Q: The target is a winged helix-turn-helix domain-containing protein from unclassified Elusimicrobiota.

Target sequence: METTIGLYAGKIWEYLTRHPKVDVMKLKFELNITSSVLFMAVGWLAREDKISLTQDKNTLFIGLKK

Starting nanobody (VHH) sequence: QVQLQESGGGLVQAGGSLRLSCTTSGFTDSVIALSWFRQAPGEEREFVGAIIAVVDYADYADSVKGRFTISRDNAKNTFYLQMNSLKTEDTAVYYCAKLGKDPDSGGGLPKMYWGQGTQVTVSS

Predicted complex (target, then binder):
């Protein structure tokens, strides 16, 4: 579990370098990952101060922290 | 010392409701994301749902969507799993889990922290 989450945290980071702001559900679809992996990897990146999270109504957007 | 502790499990009749609690302690930072899992006898541990608490954004397994809700009491470092319309298939040990730093790796690698689990039994 931890190794998989770390792997996908890296993949999310790489994706965001090319797509600086993305809908979380689009990210889940594009990377073909489960909600458990997605949410834990996003939580990890946010805890490390690597990403920003912005909610607009029912949509969560993820971007790189400047 | 980082710890997670579940409580609120018990015996409930099908169609009933139960609220589980996950108390977090030993974290120096806010808990950003928390997940709930469950495990029935002889089965693998199954994802139930997760929340990104800072933005109050949650998602759930299809089998519980519309019946289960994750919430947080920020002032008390407690997360809840509200379980409604319970079915016998929901019988399992329920765990909360959080990703944190692995102190053995110098904090650079992630580590899953699990609670001890709380038994939920749904009778027909």

A: Every structure and every effect on binding here is computed rather than measured.

Q: Numbering each chain sequentially, what happens when the binder's Met112 is mutated to Ile?

A: Met112, in CDR3, lies against the target's Met1, Glu2 and Met40, with a backbone hydrogen bond to Glu2. Predicted affinity is about the same, so the starting design stays. Ile keeps those contacts and adds the target's Ile5, while the binder's Lys101 loses its salt bridge to Glu48. One hydrophobic side chain seems to stand in for another.

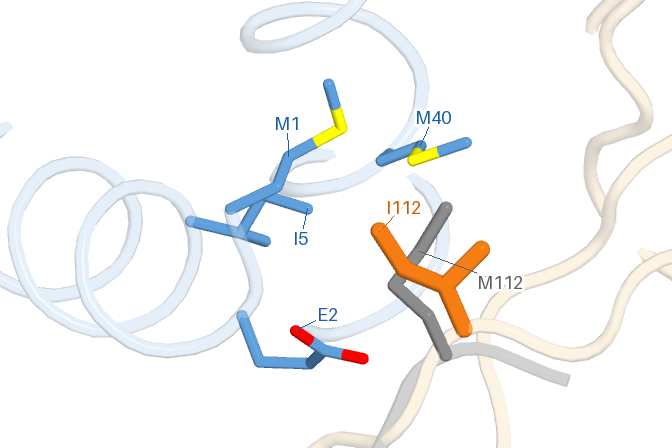
Met112 to Ile beside the target's Met1, Glu2, Ile5 and Met40, with the old side chain gray, the new one orange and target residues blue. These views use one predicted model apiece and draw its polar contacts as dashes; the text goes by what most predictions agree on, which may be fewer bonds.

Q: What about Ile52 to Tyr, in CDR2?

A: Ile52 rests on the target's Phe39 and Val42. This design is predicted to bind worse and is dropped. It has no reliable placement on the target, so its contacts are unknown, but a large ring may crowd this hydrophobic patch.

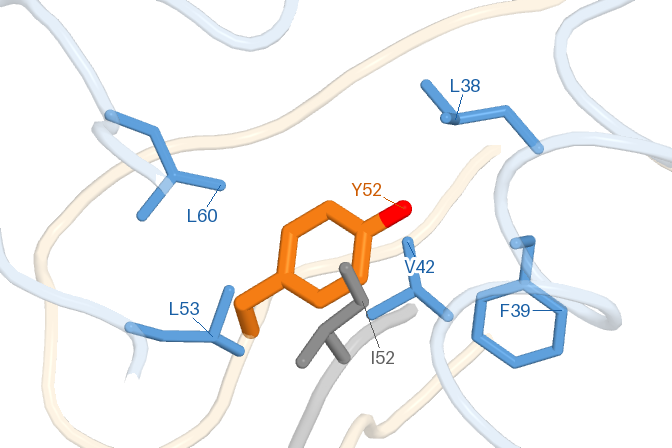
Ile52 to Tyr, with the target's Leu38, Phe39, Val42, Leu53 and Leu60.

Q: And Leu99 to Arg, in CDR3?

A: Leu99 sits among the target's Ile5, Met40 and Trp44. Predicted affinity decreases, so Leu stays. The new pose is uncertain, though burying a charge among these nonpolar side chains is probably costly.

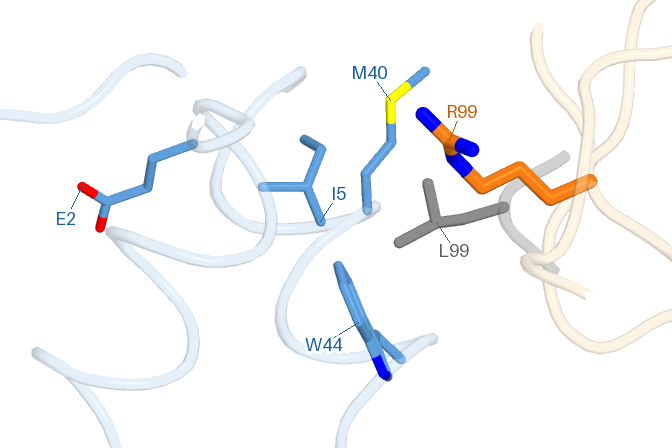
Leu99 to Arg, with the target's Glu2, Ile5, Met40 and Trp44.

Q: How does Lys101 to Pro fare?

A: This CDR3 lysine touches the target's Trp44 and forms a salt bridge with Glu48, but lies near the like-charged Arg47. The design is predicted to bind about as well and is not kept. Pro contacts Trp44 and Arg47, and relief from charge repulsion may offset the lost salt bridge.

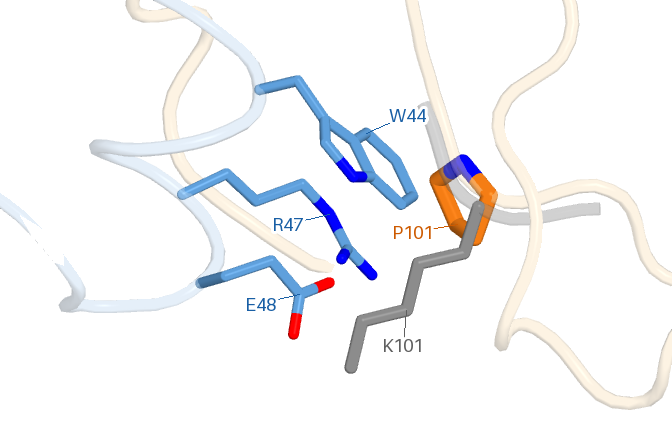
Lys101 to Pro, with the target's Trp44, Arg47 and Glu48.

Q: What about Lys101 to Met?

A: It replaces the same lysine beside the target's Trp44, Arg47 and Glu48. This design is expected to be a weaker binder and is set aside. Its pose is unreliable, and losing the charge cannot alone explain the result, since Pro loses it too.

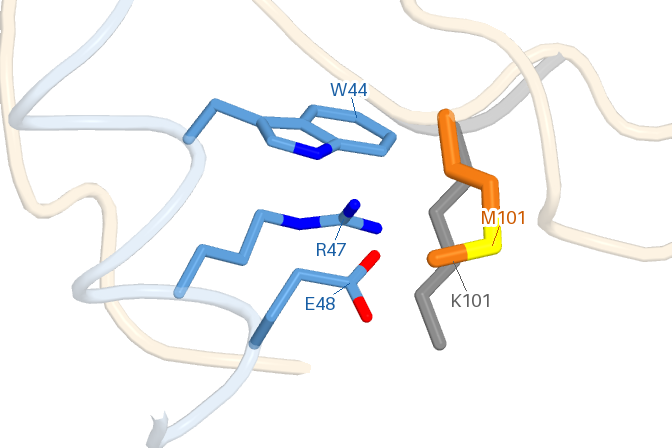
Lys101 to Met, with the target's Trp44, Arg47 and Glu48.

Q: What does Asp56 to Gln do?

A: Asp56, in CDR2, only grazes the target's Gln55. Predicted affinity is essentially unchanged, and Asp stays. Gln makes just as little contact, suggesting that the charge at this peripheral position matters little.

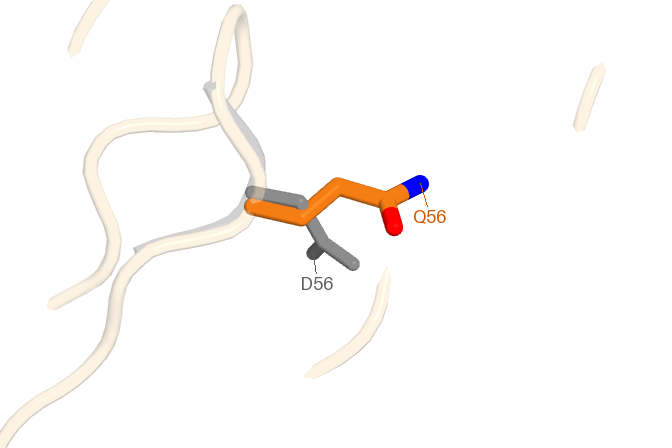
Asp56 to Gln, with no target residue close enough to be drawn.

Q: And Gly100 to Pro, in CDR3?

A: Gly100 has only slight contact with the target's Trp44 and Arg47. The design is predicted to bind worse, so Gly remains. No dependable pose emerges. Proline restricts the backbone and may prevent a loop shape that glycine allows.

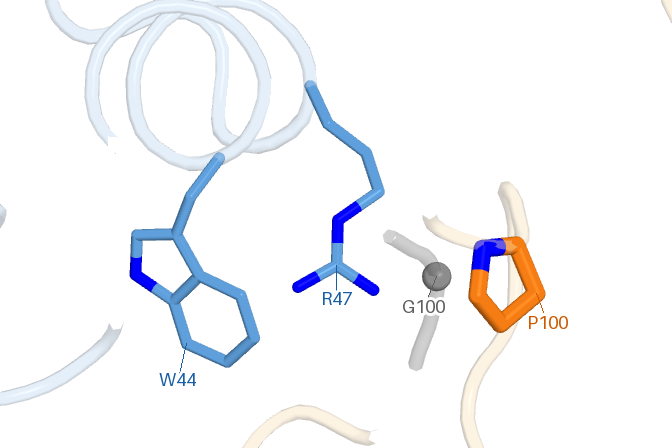
Gly100 to Pro, with the target's Trp44 and Arg47.

Q: What comes of Lys111 to Gly, in the same loop?

A: Lys111 just brushes the target's Glu2. Predicted affinity decreases, and the mutation is discarded. The pose is uncertain, and so faint a contact hardly explains the result. Glycine might loosen the loop or remove a longer-range attraction to Glu2.

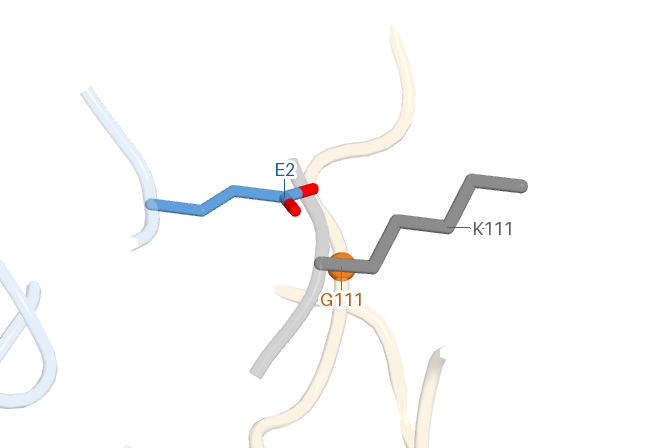
Lys111 to Gly, with the target's Glu2.

Q: How about Ile32 to Leu, in CDR1?

A: Ile32 leans on the target's Ala46 and Arg47. The Leu design is expected to be a weaker binder and is not kept. It cannot be placed reliably, so contacts do not explain why such a similar side chain fares differently.

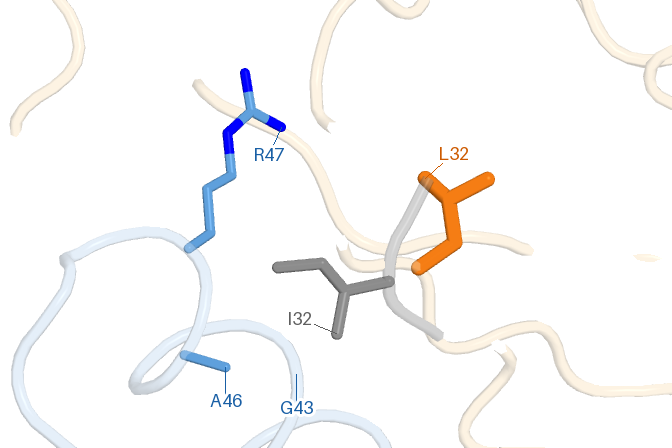
Ile32 to Leu, with the target's Gly43, Ala46 and Arg47.

Q: What happens with Lys101 to Phe?

A: Again the lysine starts beside the target's Trp44, Arg47 and Glu48. The design is predicted to bind worse, leaving the start as the best design so far. The pose is unresolved. Since Pro is tolerated while Met and Phe are not, larger hydrophobic side chains may suit this position poorly.

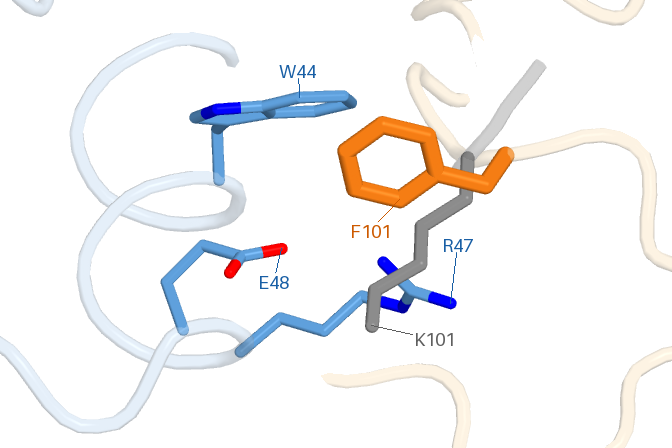
Lys101 to Phe, with the target's Trp44, Arg47 and Glu48.

Q: And Leu99 to Tyr?

A: Leu99 occupies the patch formed by the target's Ile5, Met40 and Trp44. Predicted affinity increases, making this the best design so far, and Tyr99 is carried forward. Tyr keeps those contacts, reaches the target's Glu2 and hydrogen bonds to the backbone of Gly6. Elsewhere on the binder, Lys111 settles against Glu2 and Lys101 loses its salt bridge. The ring probably covers the nonpolar patch more fully, offering a polar tip without the charge of Arg.

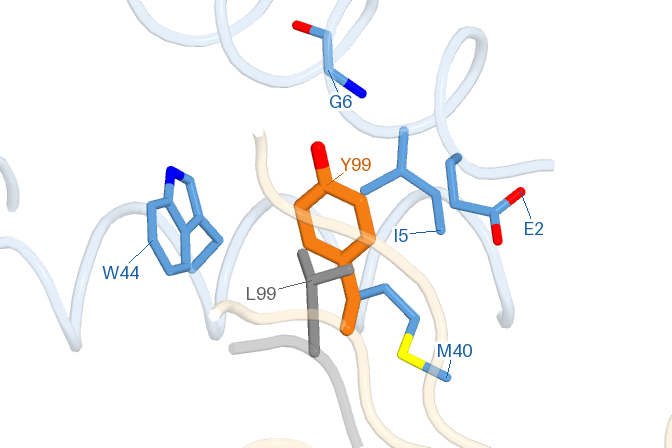
Leu99 to Tyr, with the target's Glu2, Ile5, Gly6, Met40 and Trp44.

Q: What does Val31 to Ala do on that design?

A: Val31, in CDR1, scarcely reaches the target's Arg47. Predicted affinity holds about level, and Val stays. Ala has no consistent contact with the target, so this side chain seems to contribute little.

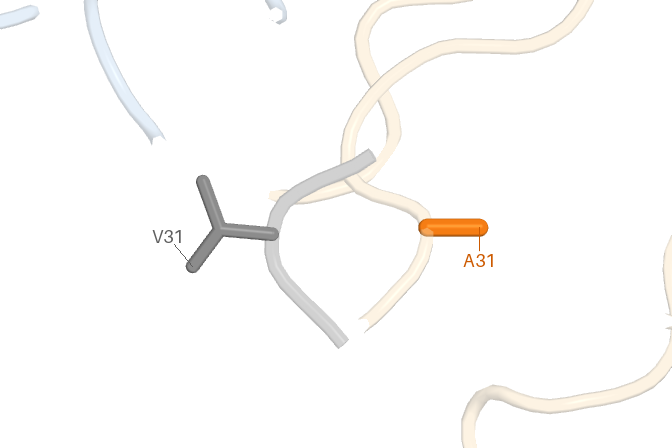
Val31 to Ala, with the old binder laid onto the new pose and no target residue close enough to be drawn.

Q: What about Tyr57 to Met, in CDR2?

A: In the best design so far, Tyr57 lies against the target's Val24, Met25, Phe39 and Leu60. The Met design is predicted to bind far worse and is dropped. It has no trustworthy pose. A thin, flexible chain probably cannot replace a broad ring spanning this hydrophobic surface.

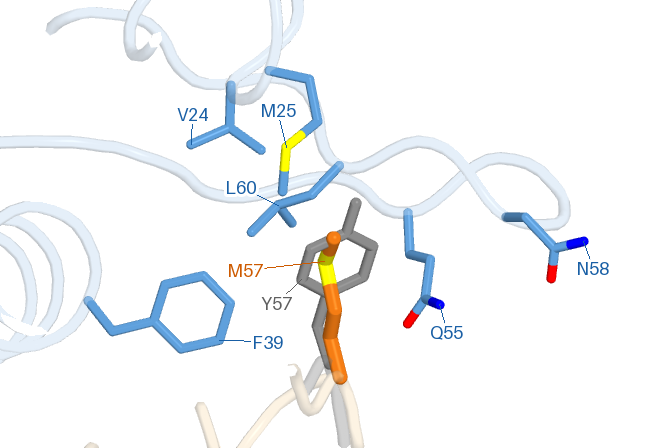
Tyr57 to Met, with target residues including Val24, Met25, Phe39 and Leu60.

Q: And Tyr57 to Ile?

A: This replaces the same ring on the target's Val24, Met25, Phe39 and Leu60. Predicted affinity decreases, so Tyr remains. Ile touches only the target's Gln55 and Leu60, and the binder's Tyr99 loses its hydrogen bond to Gly6. Together with Met, this suggests that the position needs the ring's shape and reach as well as hydrophobicity.

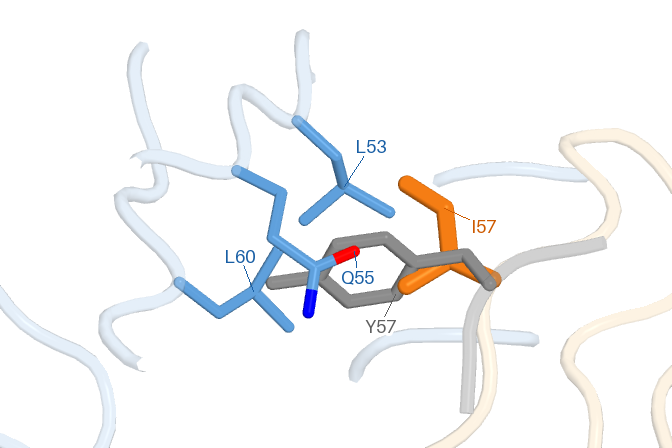
Tyr57 to Ile, with the old binder laid onto the new pose, beside the target's Leu53, Gln55 and Leu60.

Q: How does Val55 to Leu fare?

A: The binder's Val55, in CDR2, touches Leu60 on a target strand. This design is expected to be a weaker binder, and Val stays. Leu reaches the target's Leu53 and Gln55 as well as Leu60, but the binder's Ile52 loses contact with Val42, and its Lys111 with Glu2. The extra bulk may shift the binder, gaining local contact at the expense of the overall fit.

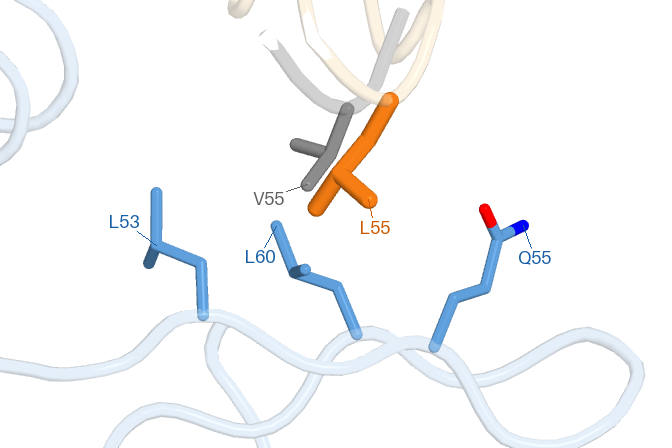
Val55 to Leu, with the target's Leu53, Gln55 and Leu60.

Q: What about Met112 to Ile on the best design so far?

A: Here Met112 touches the target's Met1, Glu2, Ile5 and Met40, with its backbone hydrogen bond to Glu2. The design is predicted to bind better, so Ile112 is carried forward with Tyr99. Ile keeps the same contacts. The binder's framework Phe37 gains contact with the target's Ser36 and Met40, while its Asp59 loses some packing against Ser35. The stiffer, branched side chain may seat the framework more closely. This mutation makes little difference alongside Leu99, so its benefit appears to depend on Tyr99.

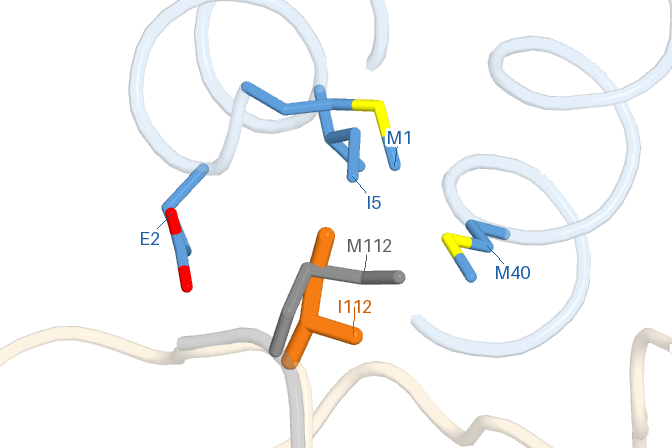
Met112 to Ile, with the target's Met1, Glu2, Ile5 and Met40.

Q: What comes of Ile32 to Tyr?

A: Ile32 rests on the target's Ala46 and Arg47. The design is predicted to bind about equally well, and Ile stays. Tyr contacts only Arg47, and the binder's Phe37 loses touch with the target's Met1. With Tyr tolerated here and Leu unfavorable in the starting design, size alone does not explain this position.

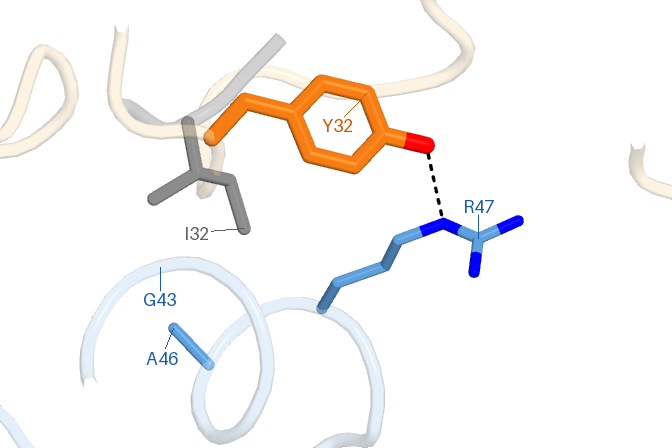
Ile32 to Tyr, with the target's Gly43, Ala46 and Arg47.

Q: And Asp59 to His, in CDR2?

A: Asp59 forms a salt bridge with the target's Lys28, hydrogen bonds to Ser35 and touches Phe39. Predicted affinity increases, and His59 is kept. His gives up the salt bridge, retains the Ser35 and Phe39 interactions and adds the target's Met25. The binder's Ile52 loses contact with Val42, and its Val55 with Leu60. A ring that can both pack and hydrogen bond probably suits this partly nonpolar spot better than a carboxylate.

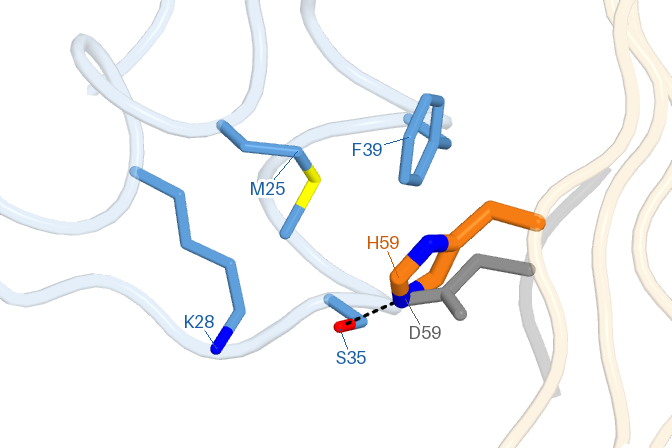
Asp59 to His, with the target's Met25, Lys28, Ser35 and Phe39.

Q: Which design is best overall?

A: The one combining Leu99 to Tyr, Met112 to Ile and Asp59 to His. It is predicted to bind far better than the start, and its interface is modelled with confidence.

Its sequence is: QVQLQESGGGLVQAGGSLRLSCTTSGFTDSVIALSWFRQAPGEEREFVGAIIAVVDYAHYADSVKGRFTISRDNAKNTFYLQMNSLKTEDTAVYYCAKYGKDPDSGGGLPKIYWGQGTQVTVSS

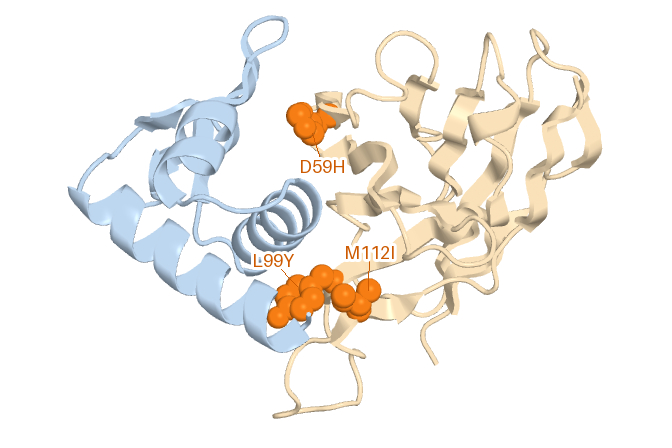
The whole final complex, with the target pale blue, the binder pale orange and the side chains that differ from the start as orange spheres.

Q: What does this target want from a binder?

A: The predictions favor well-fitted, mostly nonpolar packing around the target's helical Phe39, Met40 and Trp44. In CDR3, that means an aromatic Tyr99 on Ile5, Met40 and Trp44, paired with a branched Ile112 whose backbone hydrogen bonds to Glu2. In CDR2, it means a broad ring at Tyr57, a hydrogen-bonding ring at His59, and compact hydrophobic side chains at Ile52 and Val55. The binder's Phe37, Phe47, Ala50 and Pro110 extend the packing, while its Asp29 and Ile32 meet the target's Arg47. The salt bridges from binder positions 59 and 101 appear dispensable.

On the binder, the predictions disfavor losing the ring at 57 above all. They also argue against Arg at 99, more bulk at 52 or 55, Leu at 32, Met or Phe at 101, and changes likely to disturb the CDR3 backbone, such as Pro at 100 or Gly at 111.